# Fitting a minibinder to a Shewanella YcxB family protein

The binder covers a long stretch of this YcxB family protein from Shewanella. At one end, greasy helices display phenylalanine, leucine and tyrosine. At the other, a strand and nearby loops offer backbone hydrogen bonds, flanked by tryptophans and positive charges.

Target sequence: MTPLAEFTCQYKLDRNYYIECYEESTKAPASLRIYNKSIIFVIIGISMLLTQLNSYASWFLIALGILEAFSIKFKKSWWLMRQMMSRSANSNIQLTINEQHIKIDSYYVNTTLLWNEINQIIKTQKGFVISHNKTRHYLSNKHLNEAIIEFINNKVKIE

Starting 90-residue binder: DEEIIKELKEEIEEVREFLLEKAKKQAELDDQGFAMADDDEVEEFDEAYFLLQILYFLLILKVPPSEAPKVMAEFFAFHFLVQPFAPPSQ

In silico complex, binder last:
């Protein structure tokens, strides 16, 4: 076990950060199963239309299915646009990690994540997703050194 | 079926208010720049939105055909109001 002194780094909340954040914190759409709801709505809607049960309800389900599919297809692009239009986009943050907390400071926002208040830490391929007080925070390995990565990994194993 | 229509409209109002509150919360998180809704918040939003879809479908089945286009338009206007602020799903 290696005792940890205070670690500090800075990085920018640029488009590449948000792309990595999204990809590491959400499941990739690897199969057509994410479209199951859309497909089911369209199939039921078409079936109702063919049996002439209720024309408006049938077209409503068909429209819902199509709209759901578009929503899934553009979800990442829309989320990225929201982040890049936010006040914090392209700002610099200072990350501070020690034995007591993870501190995230920017011009607009200051947040401290106490280790004992963190609900869950998920190791991803390129970083860590940290759950705290009904929010999630992403830390990229790109800005961390090996000692800090090992320290965080030990926090995951202990929990 | 007038009672059923009234009950459906009341439930729709409650779910719409819940979704609007969640969309507002998501907009506030976007301005923080490095915080996202957790999995439970995303699931709550997605489940409430699915419930809203079902409630509107049932309402369209019950209302007279003359009112159905207005109900459909109401849902899709609401969709474009809240879906841009939906939290990212897993």
């Amino acid at each position: 076990m290696t005792p940890l002194a205070e670690f500090t780094c800075q990085y920018k909340l640029d488009r590449n950060y948000y792309i990595e954040c999204y990809e590491e914190s959400t499941k990739a759409p690897a199969s057509l199963r994410i479209y199951n709801k859309s497909i089911i709505f369209v199939i039921i809607g078409i079936s109702m239309l063919l049996t002439q049960l209720n024309s408006y309800a049938s077209w409503f389900l068909i429209a819902l299915g199509i709209l759901e599919a578009f929503s899934i297809k553009f979800k990442k692009s829309w989320w990225l646009m929201r982040q890049m239009m936010s006040r914090s986009a392209n700002s610099n943050i200072q990350l501070t990690i020690n034995e007591q907390h993870i501190k995230i400071d920017s011009y607009y926002v200051n947040t401290t994540l106490l280790w004992n208040e963190i609900n869950q830490i998920i190791k991803t391929q390129k970083g860590f997703v940290i759950s705290h007080n009904k929010t999630r925070h992403y830390l990229s390995n790109k800005h961390l050194n090996e000692a800090i990565i090992e320290f965080i990994n030990n926090k995951v194993k202990i929990e | 079926d007038e009672e059923i229509i009234k009950e459906l409209k009341e439930e729709i109002e409650e779910v719409r208010e819940f979704l609007l509150e969640k969309a507002k919360k998501q907009a506030e998180l976007d301005d923080q720049g490095f915080a996202m809704a957790d999995d439970d918040e995303v699931e709550e939003f997605d489940e409430a939105y699915f419930l809203l879809q079902i409630l509107y479908f049932l309402l369209i089945l019950k209302v007279p055909p003359s009112e159905a286009p207005k109900v459909m338009a109401e849902f899709f206007a609401f969709h474009f109001l809240v879906q841009p602020f939906a939290p990212p799903s897993q």

All structures and outcomes here are computed predictions of the interface, not measurements. Each candidate mutates the reference, the best design so far. Mutated residues always belong to the binder, and their contact partners to the target.

## The helical face and the connecting loop

Q: What happens with Gln53 to Arg and Phe76 to Arg?

A: Predicted affinity holds steady. In the second helix, Arg53 trades a hydrogen bond to target Lys37 for a salt bridge with Glu68, but sits near Lys37's like charge. In the third, Arg76 gives up phenylalanine's hydrophobic packing. Gains and losses may cancel.

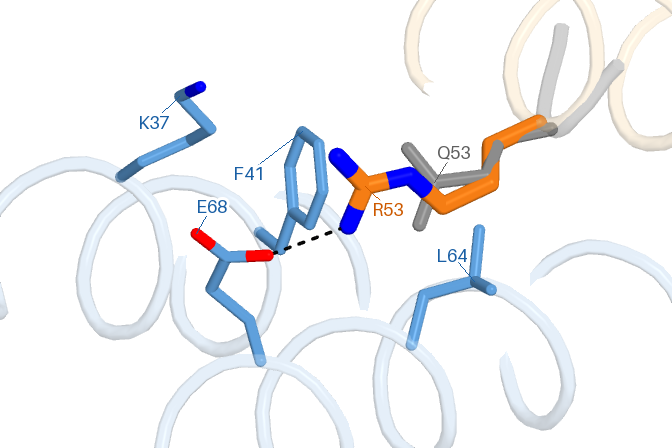
Gln53 to Arg beside target Lys37 and Glu68, with the old side chain gray, the new one orange and target residues blue. Only one of the repeated predictions is pictured each time, with dashes for its possible hydrogen bonds; the text follows the consensus of the predictions, so the two can differ.

Q: How about Ala35 to Ile with Glu41 to Arg?

A: The modelled interface is about the same. Ile35, in the loop after the first helix, only grazes target Arg136 and His137, much as alanine does. Arg41 still rests against Lys134.

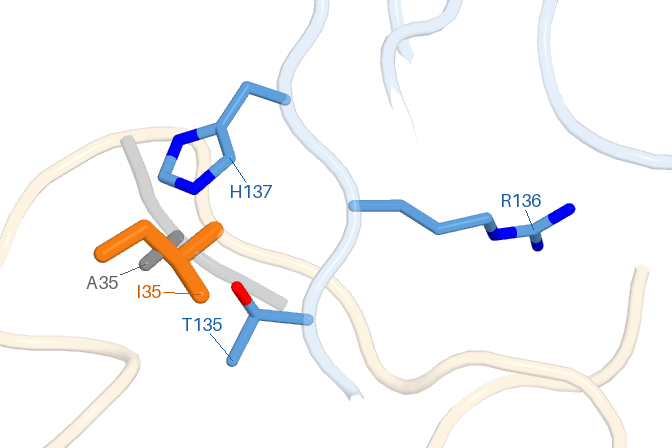
Ala35 to Ile near target Thr135, Arg136 and His137.

Q: What do Ala35 to Pro and Ala37 to Pro do?

A: Predicted affinity rises, and this becomes the reference. Pro35 nestles against target Tyr18, Trp79 and Gln83, while Pro37 keeps the backbone hydrogen bond to Arg136. Proline stacks well on aromatic rings and stiffens loops. Either effect could help, and neither mutation is tested alone.

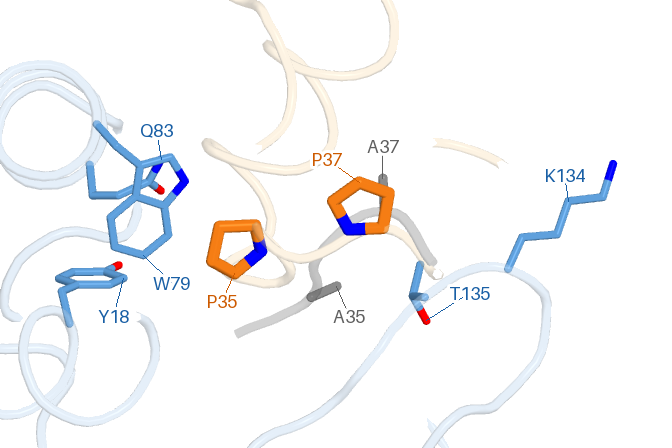
Ala35 to Pro and Ala37 to Pro near target Tyr18, Trp79 and Lys134, with the old binder laid onto the new pose.

Q: What about Phe57 to Trp and Met72 to Ile?

A: The candidate is far less likely to bind, by the model, and has no reliable placement. In the reference, Phe57 lies among target Met48, Ala57, Phe60 and Leu61, and Met72 covers Tyr56 and Phe60. A larger ring or a branched side chain may not fit this snug patch.

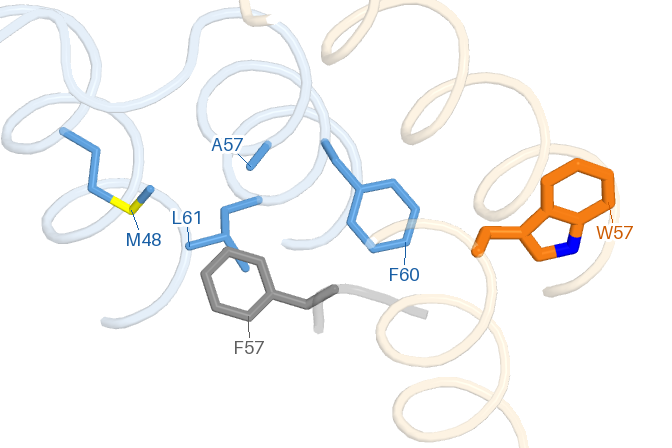
Phe57 to Trp among target Met48, Ala57, Phe60 and Leu61, with the variant laid onto the earlier pose.

## Around the target's Leu64

Q: How do Asp31 to Tyr, Gln53 to Arg and Phe75 to Tyr fare?

A: Predicted affinity is essentially unchanged. Tyr31 stays against target Arg87, Arg53 again pairs with Glu68, and Tyr75 preserves the ring's packing on Phe60 and Leu64.

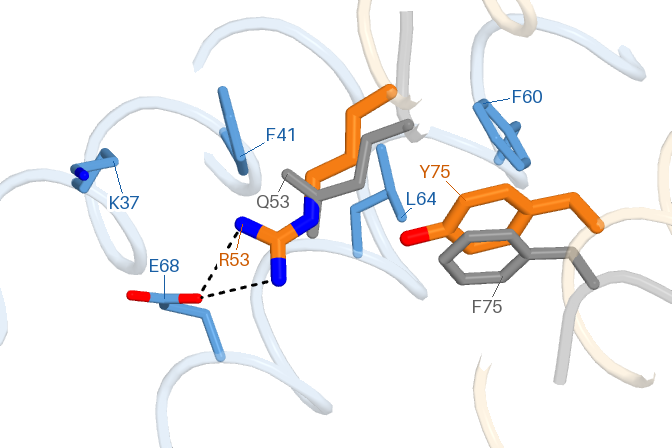
Gln53 to Arg and Phe75 to Tyr around target Phe60, Leu64 and Glu68.

Q: And Gln53 to Met with Pro84 to Phe?

A: The modelled interface stays level. Met53 loses the hydrogen bond to target Lys37 but still touches Phe41 and Leu64. Phe84 keeps proline's contact with Trp78 and also reaches Met85, without evident benefit.

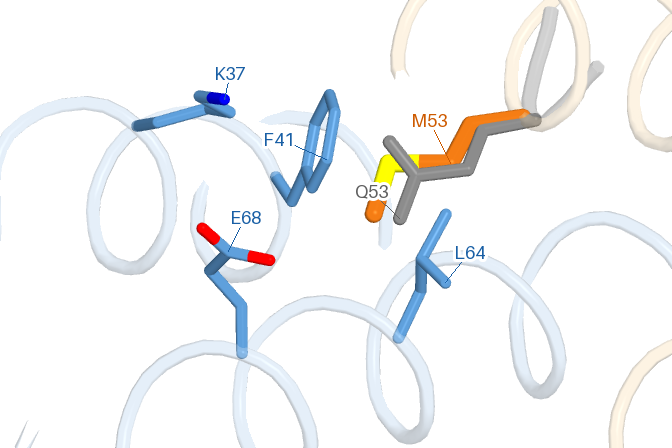
Gln53 to Met beside target Lys37, Phe41 and Leu64.

Q: What follows from Pro35 to Ile, Gln53 to Phe and Phe85 to Tyr?

A: Predicted affinity falls. Phe53 extends its packing to target Phe60 and Leu61, and Tyr85 stays on Arg82. Ile35, however, abandons Tyr18, Trp79 and Gln83 for Thr135 and His137, and binder Phe34 loses Val109 and Thr111. The rearranged loop is a plausible cause.

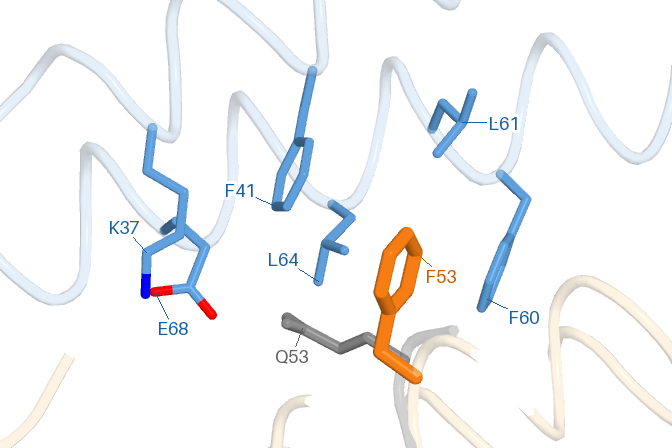
Gln53 to Phe among target Phe41, Phe60, Leu61 and Leu64.

Q: What about Glu41 to Asp, Gln53 to Asn and Leu61 to Ser?

A: The modelled interface deteriorates. Asp41 loses the salt bridge to target Lys134, Asn53 retains only Leu64, and Ser61 exchanges packing on Asn54 and Ala57 for a backbone hydrogen bond. All three are shorter, so lost reach may add up.

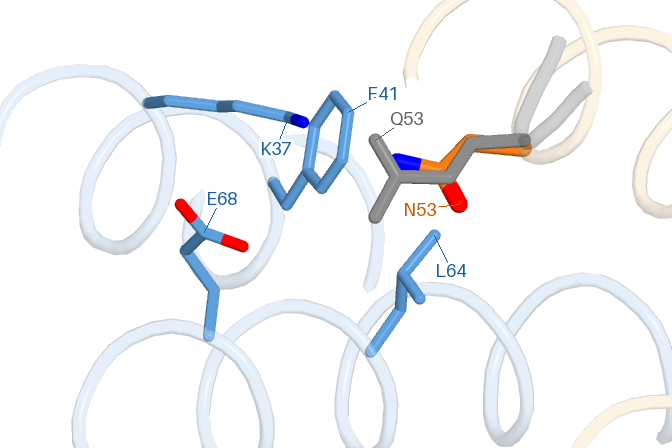
Gln53 to Asn near target Lys37, Phe41 and Leu64.

## The target's Arg82 to Ser88 stretch

Q: What comes of Gly33 to Ile, Ala86 to Glu and Ser89 to Glu?

A: By the model, binding becomes less likely. Ile33 finds a hydrophobic cluster including target Leu13 and Ile104, but glycine's backbone bond to Ser88 goes, as does binder Asp31's hold on Arg87. In the tail, both glutamates forfeit hydrogen bonds, to Arg82 and Lys75, despite their complementary charge.

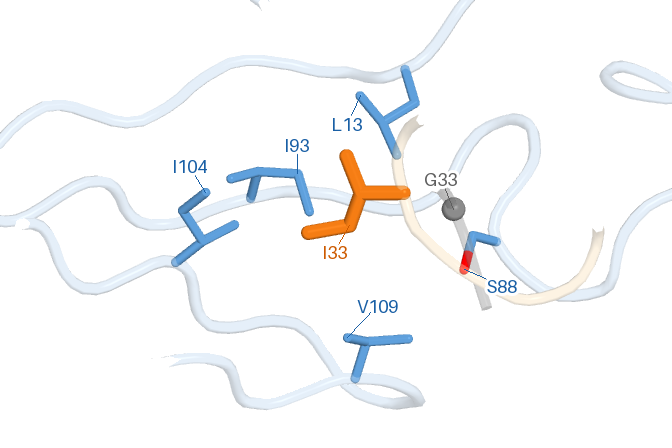
Gly33 to Ile near target Leu13, Ser88, Ile93, Ile104 and Val109.

Q: How does Asp31 to Gln with Pro65 to Val turn out?

A: Predicted affinity drops. Gln31 makes backbone hydrogen bonds with target Arg87 and Ser88 but no longer packs on Arg87, while Val65 still touches Tyr56. Binder Gly33 loses Ser88 and Pro35 loses Tyr18, suggesting a looser loop.

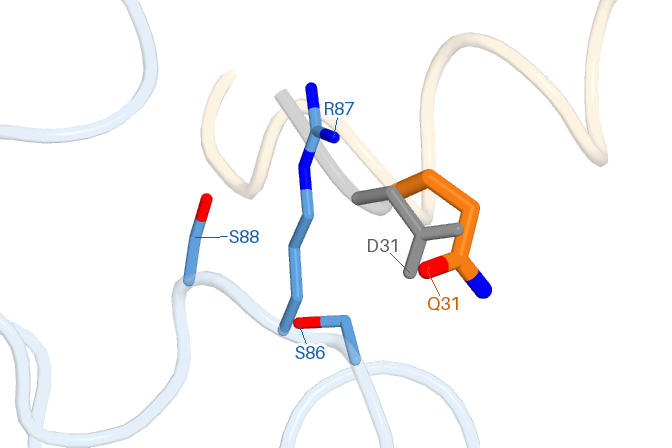
Asp31 to Gln beside target Ser86, Arg87 and Ser88.

Q: What happens with Asp30 to Lys and Phe34 to Leu?

A: The modelled interface worsens. Lys30, late in the first helix, loses the salt bridge to target Arg82 and the hydrogen bond to Gln83, and its charge suits this positive area poorly. Leu34 leaves Val109, Thr111 and His137 for Leu13 and Tyr17. Either could be responsible.

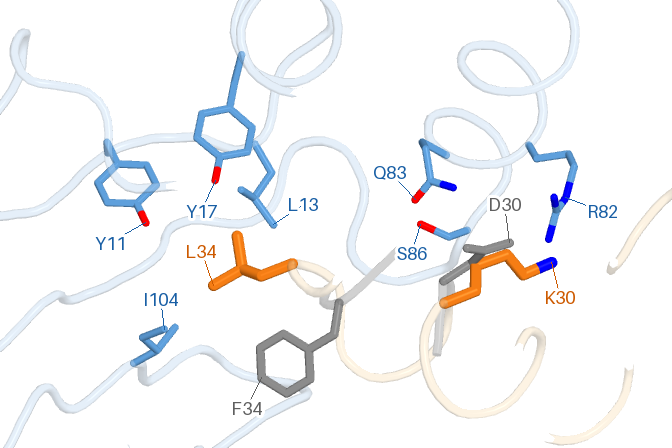
Phe34 to Leu and Asp30 to Lys near target Leu13, Tyr17, Arg82 and Gln83.

Q: And Asp31 to Asn, Asp38 to Tyr and Phe57 to Asn?

A: Predicted affinity falls sharply, and the model cannot settle on a pose. In the reference, Asp31 holds target Arg87 and Asp38 pairs with Lys134's backbone. Putting polar asparagine into Phe57's greasy site is a likely problem, though not an isolated one.

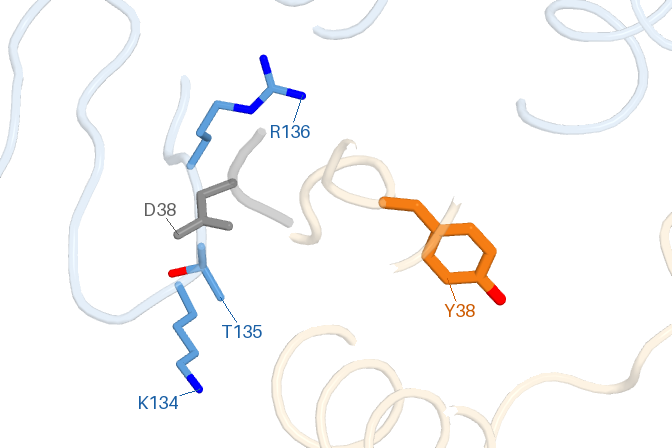
Asp38 to Tyr beside target Lys134, Thr135 and Arg136, with the variant laid onto the earlier pose.

## The helical rim and the binder's tail

Q: What do Gln53 to Lys and Pro65 to Tyr do?

A: Predicted affinity barely moves. Like arginine, Lys53 swaps the bond to target Lys37 for a salt bridge with Glu68. Tyr65 simply inherits proline's contact with target Tyr56.

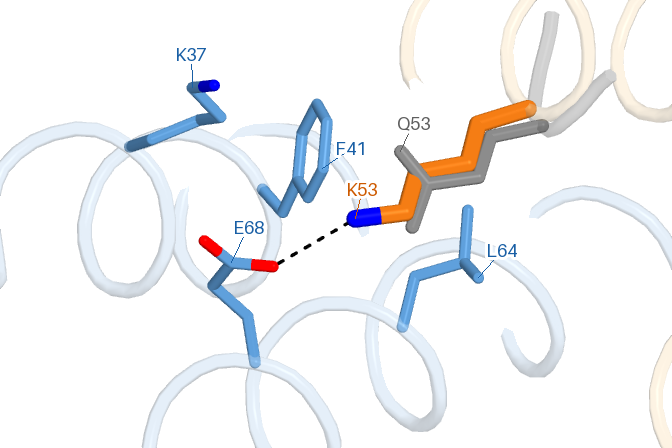
Gln53 to Lys near target Lys37, Leu64 and Glu68.

Q: How about Pro69 to Met with Pro88 to Ile?

A: The candidate is about as likely to bind, by the model. Met69 stays on target Tyr56, and Ile88 keeps Trp79 while losing Tyr22. Neither proline appears essential.

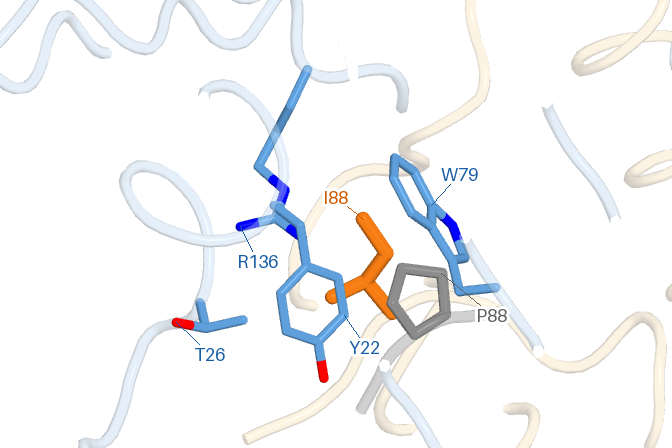
Pro88 to Ile near target Tyr22 and Trp79.

Q: What follows from Asp30 to Ser and Ala86 to Pro?

A: The modelled interface holds its ground. Ser30 keeps the hydrogen bond to target Gln83, but both positions lose their bonds to Arg82. The contacts don't explain why this costs so little, though the salt bridge looks dispensable.

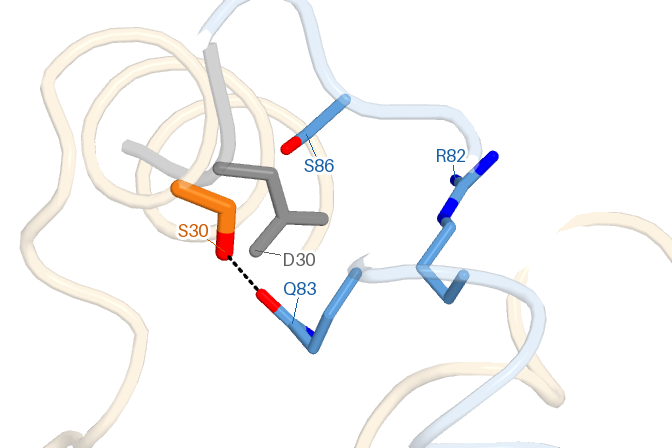
Asp30 to Ser beside target Arg82, Gln83 and Ser86.

## Along the target's Lys134 to His137

Q: What about Asp38 to Ser, Asp39 to Glu and Asp40 to Glu?

A: The modelled interface improves, making this the reference. Ser38 keeps the backbone pairing with target Lys134, Glu39 keeps the salt bridge to Arg136, and position 40 still has no lasting partner. Contacts don't account for the gain. Serine often caps helices and glutamate favors them more than aspartate, so the second helix may start more stably.

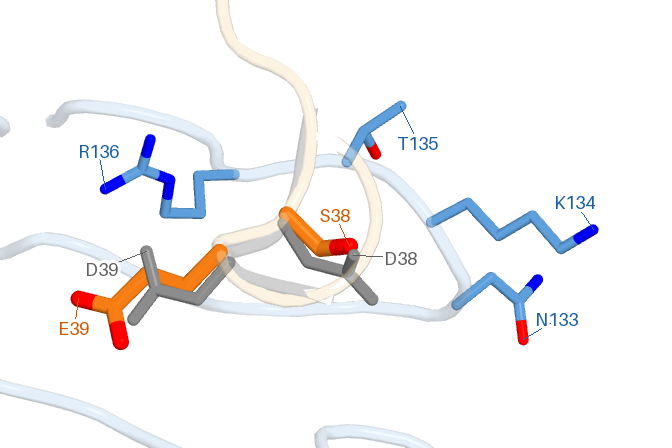
Asp38 to Ser and Asp39 to Glu beside target Lys134 and Arg136.

Q: How do Met36 to Pro and Ser89 to Ile fare?

A: Predicted affinity plunges. Met36 reaches target Cys21, Tyr22, Ser25 and Trp79 while pairing backbone to backbone with Arg136. Pro36 retains the aromatic contacts and a hydrogen bond to Arg136, but lacks an amide hydrogen and loses that pairing, a probable cause. Ile89 also loses the bond to Lys75.

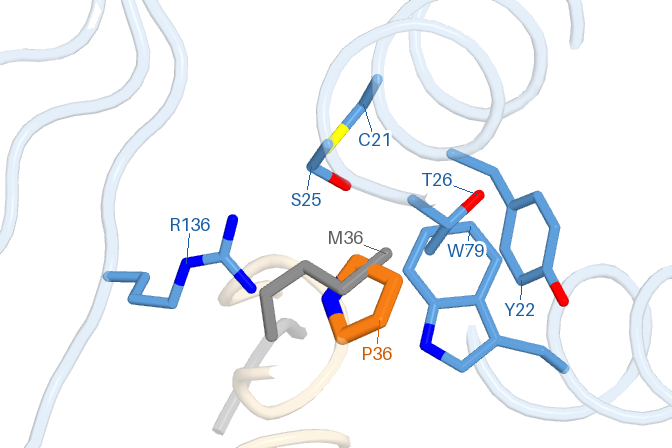
Met36 to Pro among target Cys21, Tyr22, Ser25, Trp79 and Arg136.

Q: What comes of Leu29 to Ile, Asp30 to Phe and Leu61 to Tyr?

A: Binding is less likely, by the model. Ile29 still only brushes target Thr135, and Tyr61 adds contact with Met48. Phe30 lies against Arg82 and Gln83 without aspartate's polar bonds to them, and binder Pro35 slips off Tyr18 and Trp79. That shift may outweigh the added packing.

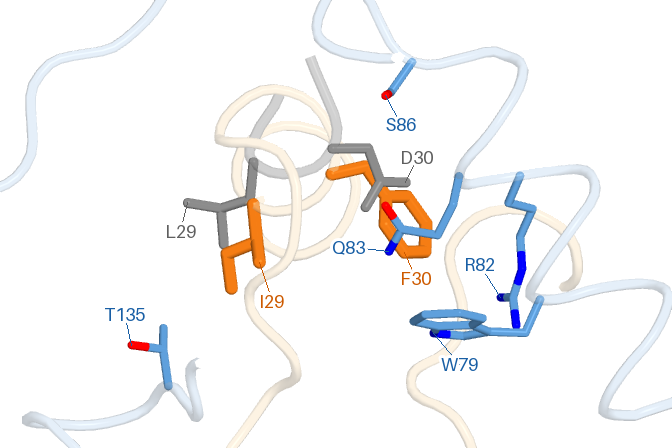
Asp30 to Phe and Leu29 to Ile near target Arg82, Gln83 and Thr135.

## The interface as a whole

The best design carries Ala35 to Pro, Ala37 to Pro, Asp38 to Ser, Asp39 to Glu and Asp40 to Glu. Its pose is confidently modelled, and its predicted affinity exceeds the starting binder's.

Final sequence: DEEIIKELKEEIEEVREFLLEKAKKQAELDDQGFPMPSEEEVEEFDEAYFLLQILYFLLILKVPPSEAPKVMAEFFAFHFLVQPFAPPSQ

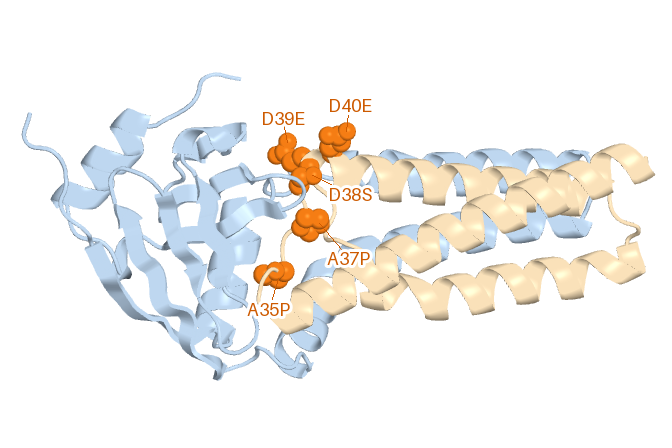
The final complex, with the target pale blue, the binder pale orange and side chains that differ from the start as orange spheres.

The predictions favor a binder loop that follows the target's Lys134 to His137 closely: aromatic Phe34, Pro35 against target Tyr18 and Trp79, Met36 with its backbone free to pair, then Pro37 and Ser38. Glutamates at binder positions 39 and 41 complement target Arg136 and Lys134. Near target Gln83, binder position 30 seems to suit a small hydrogen-bonding residue.

On the helical face, they favor keeping binder Phe57, Leu61 and Met72 over the greasy patch around target Tyr56 and Phe60. Binder position 53 accepts Gln, Arg, Lys or Met, and positions 65, 69 and 88 tolerate some other hydrophobic residues.

The changes to avoid, all inferred from combined mutations, are proline at binder position 36, a larger or polar residue at 57, shorter side chains along the second helix's contact face, and bulk at 30 or 33 that may displace the loop.